Antibody swaps against chicken ARHGAP19

A tyrosine set among lysines marks this largely helical site on chicken Rho GTPase-activating protein 19 (ARHGAP19). The binder is an antibody Fv.

Target: MSLKRKEKGVVFGSPLTEEGIAQVSQLIEYLHKNLRAEGLFRVPGNSIRQQILKDALNSGTDIDLDSGEFHSNDVATLLKMFLGELPEPLLTHKHFHAHLKIADLTLFDEKGNKTSTPDKERQIEALQLLFLILPAPNRSLLKLLLDLLYQTAKKQDKNKMSAHNLALMFAPHILWPRNVTANDLQENITKLNNGVTFMIKHSQKLF

Starting design: VH: EVQLVQSGAEVKKPGESLKISCKGSGYSFTSYWIEWVRQMPGKGLEWMGEIYPDDSDTRYEKNFKGQVTISADKSISTAYLQWSSLKASDTAMYYCARQEWDYYFDYWGQGTLVTVSS VL: EIVLTQSPGTLSLSPGERATLSCRSSQSLLHSEGKTYLHWYQQKPGQAPRLLIYEVSNRFSGIPDRFSGSGSGTDFTLTISRLEPEDFAVYYCMQGTHWPLTFGGGTKVEIK

Co-folded model of the target and the binder:
Amino acid sequence: MSLKRKEKGVVFGSPLTEEGIAQVSQLIEYLHKNLRAEGLFRVPGNSIRQQILKDALNSGTDIDLDSGEFHSNDVATLLKMFLGELPEPLLTHKHFHAHLKIADLTLFDEKGNKTSTPDKERQIEALQLLFLILPAPNRSLLKLLLDLLYQTAKKQDKNKMSAHNLALMFAPHILWPRNVTANDLQENITKLNNGVTFMIKHSQKLF
Amino acid sequence: EVQLVQSGAEVKKPGESLKISCKGSGYSFTSYWIEWVRQMPGKGLEWMGEIYPDDSDTRYEKNFKGQVTISADKSISTAYLQWSSLKASDTAMYYCARQEWDYYFDYWGQGTLVTVSS
Amino acid sequence: EIVLTQSPGTLSLSPGERATLSCRSSQSLLHSEGKTYLHWYQQKPGQAPRLLIYEVSNRFSGIPDRFSGSGSGTDFTLTISRLEPEDFAVYYCMQGTHWPLTFGGGTKVEIK
């Protein structure tokens, strides 16, 4: 029997841990310095460079993201992959339908007809409560993620990524039902995207 | 509550320098664009430019670029508008405002009157 | 650069009357993401402007329901259904769809 030193654990595809958050935080810090990149989070990176980064994070190998070897789109795609490869979505299966209900809290016009405009006060209150009951690692990473997406959207005149565009890119990676069918996804995708758009726009008030 | 408080009125002569301030409170100052708007006496509103205090990303309308400097000190939650050499045509009311989302300005400072005369 | 033309320049009305203010843009204000960033501000004498309506028709928090906005493309309207004494002010439209941000020339609503 040979004893091997424990290498850094596999980060991708594993339950979220403080170590995993620390690794992903390096990606998030890099992206905060690259918010002006056109199409950030929409334009895919290079699959080979992404695999190099993924392997390094899983092995604990130090990588200088500022070396010029990697493109911001490589790092942005890797962040989405990490979130989507979690065994359970960041926002959890348990709260999937709660998010649909919250996203449906919209204002009514003068005729009493429901609009698509979010009821800001009601959605903020509901999301604050829902985020308080997330597991602590999930809440911590969610804050880092929403802060990043908030800042990305504030630069949309340069990077061309609105809060809505970012929500389209991230919603499927952070929220999905336990037993999904094609009909469930199709019926709810607009509400999910609207909900994530709201989370991005109001992230400063949610934590 | 969100507030933008501007520095007081200024009376200056042509050729003098000036730096006026806009202090934000009641919100995360670094996370919102600060806008500068000029209103010449009896005239309408003119957008001058903006700054994102987190990283000092600064944008100017073409007629103001090179004519003024927009800056911020995020450690004291304050944005600035400054001139190196004032002209009589700089006589105006100057407002700062905060951009929320969708490019609208939700909170405004009270204004700083700048009077430039010999 | 987008020119916003407001009409009339001055609107002389009595309290209780309906005010209709026009803002016309030199180009469509429909953004590629499907939103129209046309906003309305009120400026009372000696005061800073305040936001009334954002994104064509949404009343800002605390704005009375007698203020309403409508329009699309290049033509926009602010309506005050029944003028109150405090509504006599200058009204500006502003667009954010096209850089740089631009204001209309204003419509002064004054007591007849």

The structures, and every verdict on whether a swap helps, hurts or preserves binding, come from computation, not measurement. Numbering is sequential along each chain. Binder residues are marked heavy or light, and all others are the target's. Each mutant is built on the template, the best design so far.

If the starting design acquires heavy W33Q/Y52E/W101Y, which way does binding move?

Prediction: Sharply downward, most likely. In the template, heavy W33 and heavy Y52 lie against K155, while heavy W101 nestles among Y150, A153, K154 and K201. The mutant cannot be placed reliably. Losing aromatic packing is a plausible cause, though no single swap can be blamed.

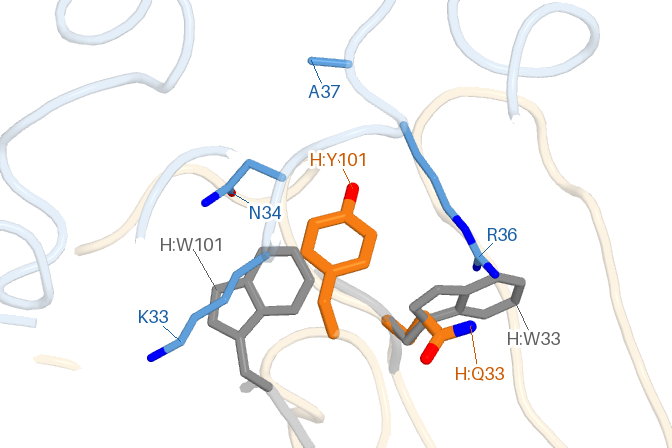
Heavy W101Y/W33Q near K33, N34 and R36, with the old binder overlaid on the new pose, old side chains gray, new ones orange and target residues blue. In every panel, a dashed line is a polar contact in that particular model; the description keeps to bonds found in a majority of the models.

Would adopting heavy E50R/R59K with light K35N/W99Y improve our hit?

Prediction: Yes, an improvement, and this becomes the template. The salt bridge to D157 passes from heavy R59 to heavy R50, and light Y99 adds a hydrogen bond to the same aspartate. Light N35 removes a positive charge near K201. Any of these may contribute.

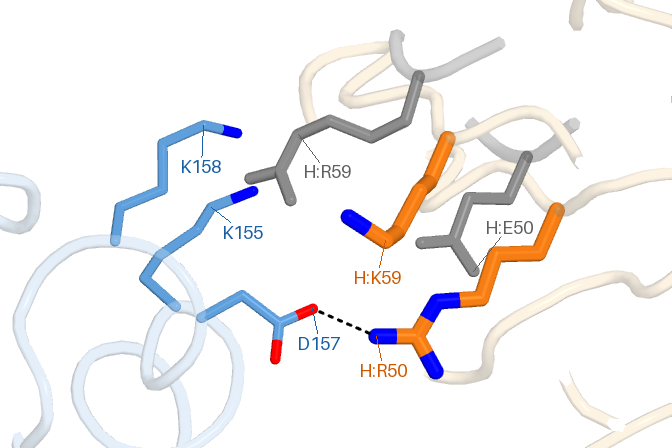
Heavy R59K/E50R beside K155, D157 and K158.

Is this binder improved by heavy R50H?

Prediction: It appears not; binding holds level and the template stays. Histidine only grazes D157 where arginine forms a salt bridge, suggesting that this bridge is dispensable.

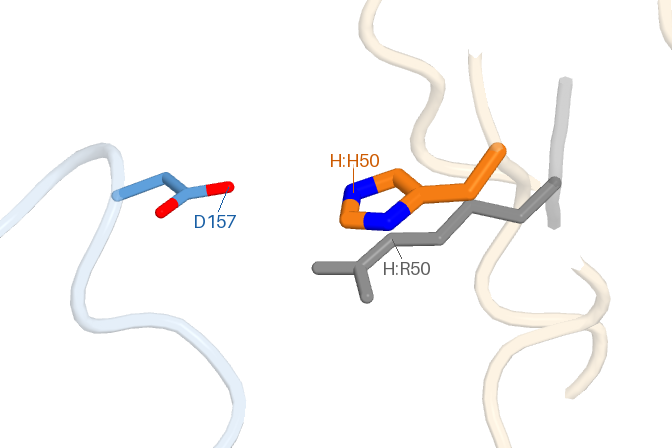
Heavy R50H beside D157.

Is light N35K/H39N/H98E an improvement or a regression?

Prediction: Neither; it performs on par and is not kept. Light K35 again sits near the like charge of K201, apparently at little cost. Light positions 39 and 98 make no lasting contact before or after.

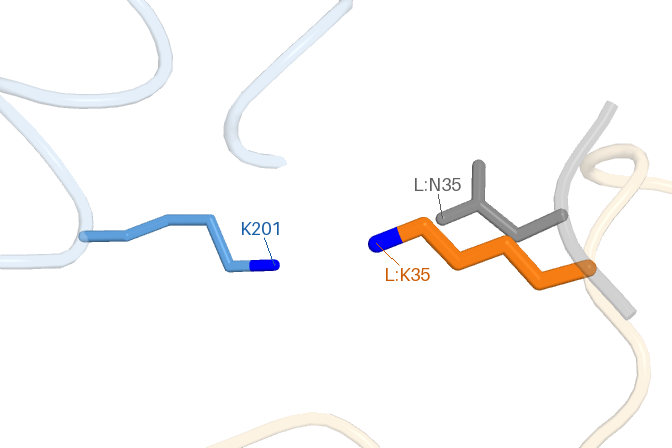
Light N35K beside K201.

Would heavy D57Y make a stronger or weaker binder?

Prediction: Neither; it is comparable, so the aspartate stays. Salt bridges to K155 and K158 give way to a ring that rests against R36, K155 and D157 and hydrogen-bonds to D157. Packing seems to compensate for the lost charge pairing.

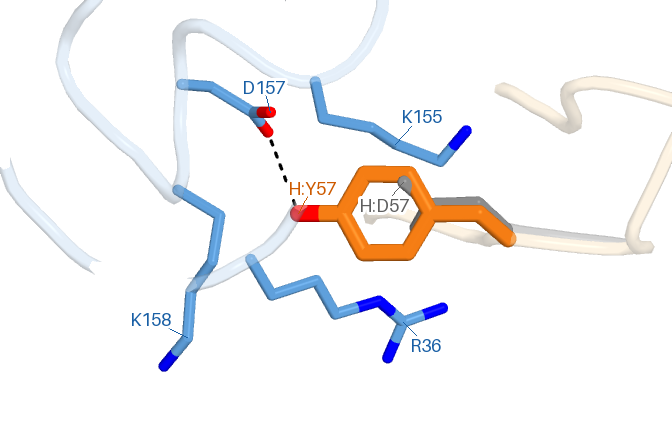
Heavy D57Y among R36, K155, D157 and K158.

Suppose the template acquires light S32Y/N35K/H98E: where does binding go?

Prediction: Probably nowhere, and the template stands. Light Y32 reaches K160, which the serine does not, but light K35 approaches K201 and light E98 finds no partner. The added packing brings no net gain.

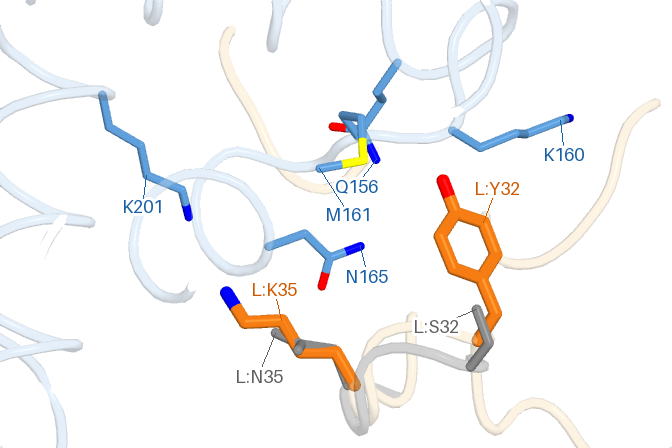
Light S32Y/N35K near K160, M161 and K201, with the old binder overlaid on the new pose.

Would trading the template for heavy D54Y with light N35K/H98E improve it?

Prediction: No, it is a lateral change, and is dropped. Heavy D54 only brushes Q151, whereas tyrosine leans on it and hydrogen-bonds to H32. Meanwhile light K35 sits near K201, and light-chain packing against T117 and E110 is lost.

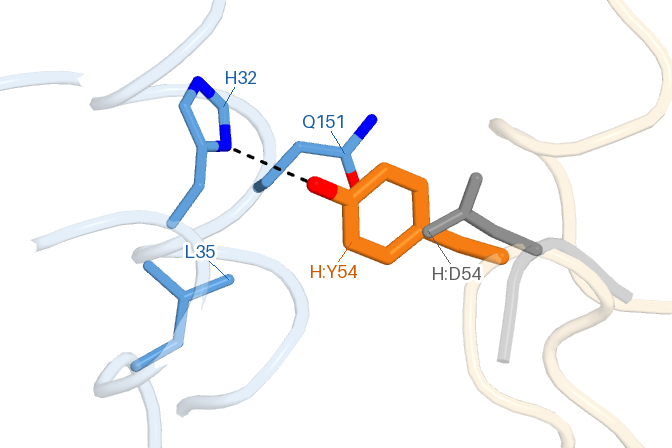
Heavy D54Y beside H32, L35 and Q151.

Does light N35D improve the binder?

Prediction: It appears so, slightly, and this becomes the template. Where asparagine has no steady partner, aspartate hydrogen-bonds to S162 and rests against H164. The pose also shifts, and heavy W33 gains a hydrogen bond to the K154 backbone, so the benefit may be partly indirect.

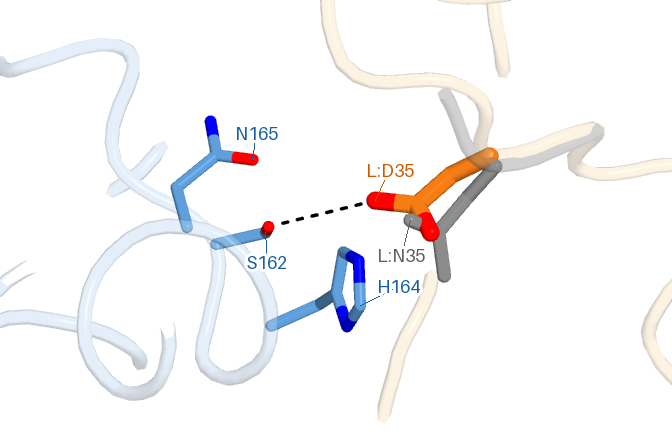
Light N35D near S162, H164 and N165, with the old binder overlaid on the new pose.

Does heavy S28Y/Y103S with light E33H/D35Y count as an improvement or a regression?

Prediction: A large regression, so the template stays. Heavy Y103 lies against Q156 and hydrogen-bonds to D157, while serine reaches neither. Light Y35 gives up S162 and H164. In a shifted pose, heavy Y28 meets Q204 and light position 33 moves from N165 to H164, which apparently cannot cover the losses.

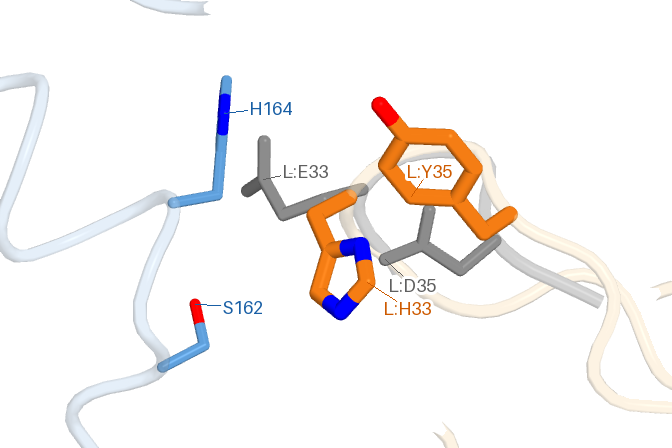
Light E33H/D35Y near S162 and H164, with the old binder overlaid on the new pose.

With light S32D/D35K/H98E, would you call the binder stronger or weaker?

Prediction: Neither; it is comparable and is set aside. Light position 35 leaves S162 and H164 for the vicinity of K201 as the pose shifts. Light D32, unlike the serine, hydrogen-bonds to S162, perhaps compensating.

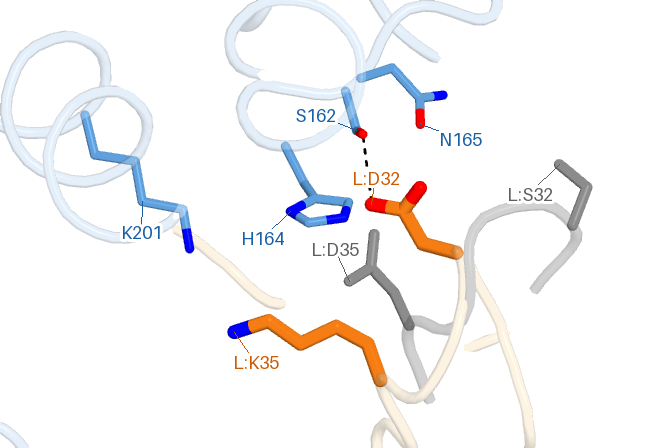
Light D35K/S32D near S162, H164 and K201.

If the template takes on light D35K/N58Y/H98E, in which direction does binding move?

Prediction: It probably stays flat, and nothing carries forward. Light position 58 exchanges a hydrogen bond to T117 for broader packing along S116, T117 and P118. Light position 35 again loses S162, which light E33 picks up.

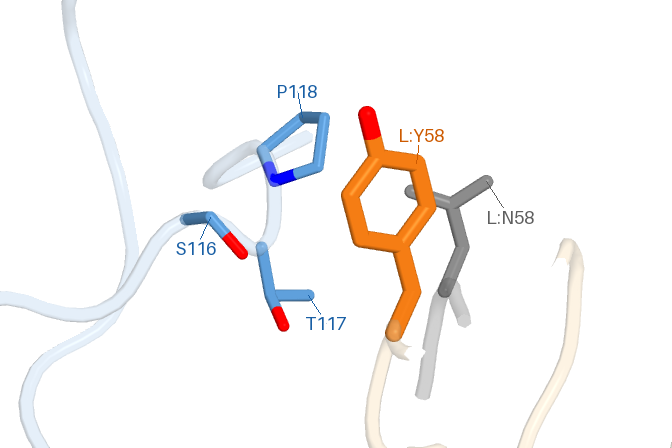
Light N58Y beside S116, T117 and P118.

Would switching to heavy S28T/D55Q/W101N with light Y37T improve our hit?

Prediction: No, a large setback, and the template remains. Heavy N101 keeps tryptophan's hydrogen bond to the K201 backbone but loses Y150, A153 and K154. Heavy Q55 reduces a K155 salt bridge to a hydrogen bond, light T37 lets go of Q156, and the pose shifts. The missing rings are likely, but unproven, causes.

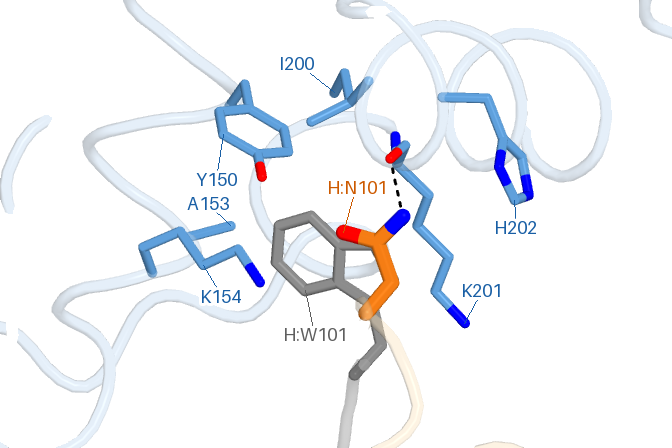
Heavy W101N among Y150, A153, K154 and K201.

Is the binder improved by heavy E35H with light D35K/H98E?

Prediction: It appears not; binding worsens and the mutant is dropped. Light K35 loses S162 and H164, and the pose shifts. Both light swaps are tolerated in other company, which casts suspicion on heavy E35H. That position has no steady target contact either way, so its role is unexplained.

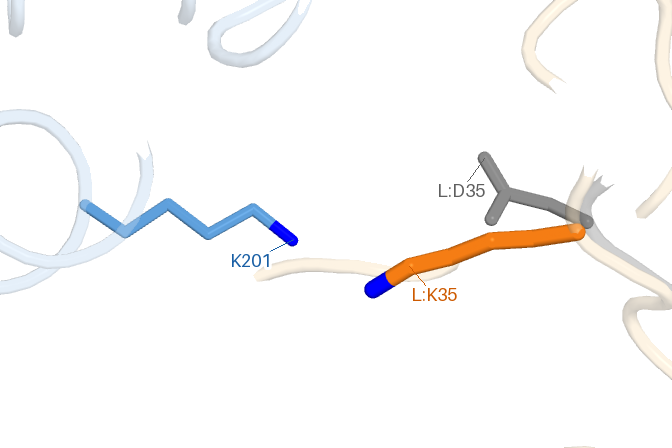
Light D35K near K201, with the old binder overlaid on the new pose.

Is heavy R50E with light L30V/H31Y/D35N an improvement or a regression?

Prediction: A slight improvement, and it becomes the template. Light Y31 settles against Q156, a contact histidine lacks, while light N35 keeps the S162 hydrogen bond and light V30 stays out of contact. Heavy position 50 loses its salt bridge to D157, but heavy K59 takes it over. The new ring may help, though no mutant isolates it.

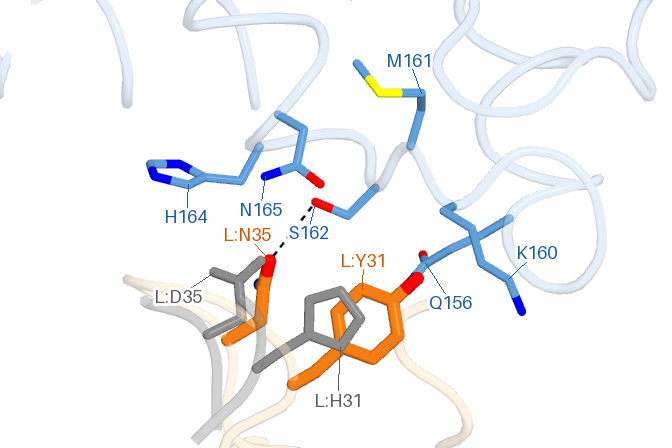
Light D35N/H31Y near Q156, S162 and H164.

This last template is the best overall and is predicted to bind far better than the start. Its net swaps are heavy R59K and light L30V/H31Y/K35N/W99Y.

Final design: VH: EVQLVQSGAEVKKPGESLKISCKGSGYSFTSYWIEWVRQMPGKGLEWMGEIYPDDSDTKYEKNFKGQVTISADKSISTAYLQWSSLKASDTAMYYCARQEWDYYFDYWGQGTLVTVSS VL: EIVLTQSPGTLSLSPGERATLSCRSSQSLVYSEGNTYLHWYQQKPGQAPRLLIYEVSNRFSGIPDRFSGSGSGTDFTLTISRLEPEDFAVYYCMQGTHYPLTFGGGTKVEIK

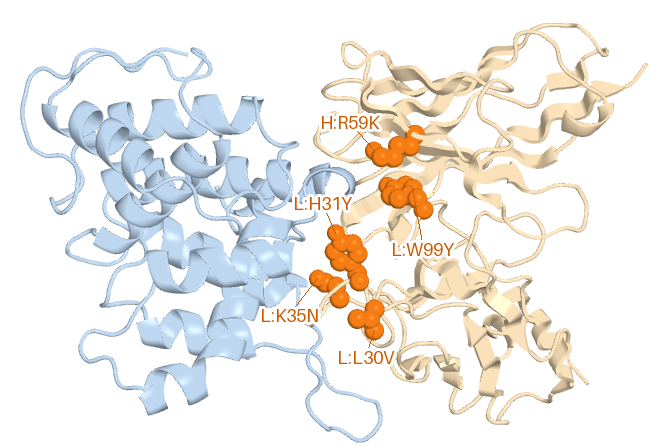
The final complex, with the target pale blue, the binder pale orange and side chains that differ from the start as orange spheres.

What does this target want from a binder?

The predictions favor an aromatic center edged with acids. Heavy W101 covers Y150, A153, K154 and K201, supported by heavy W33 and heavy Y52 around K154. Broad rings suit the long hydrocarbon stems of lysines, while heavy D55, D57, E100 and D102 pair with the surrounding positive charges. D157 takes a basic partner from heavy position 50 or 59.

On the light chain, the favored design places tyrosines at 31, 37 and 99 around Q156 and D157, and a small polar side chain at 35 for S162. Extra tyrosines at heavy 54 or 57, or light 32 or 58, bring no evident gain. The predictions argue against combinations that shrink the central aromatics or heavy Y103, and suggest caution with heavy E35 despite its lack of target contact.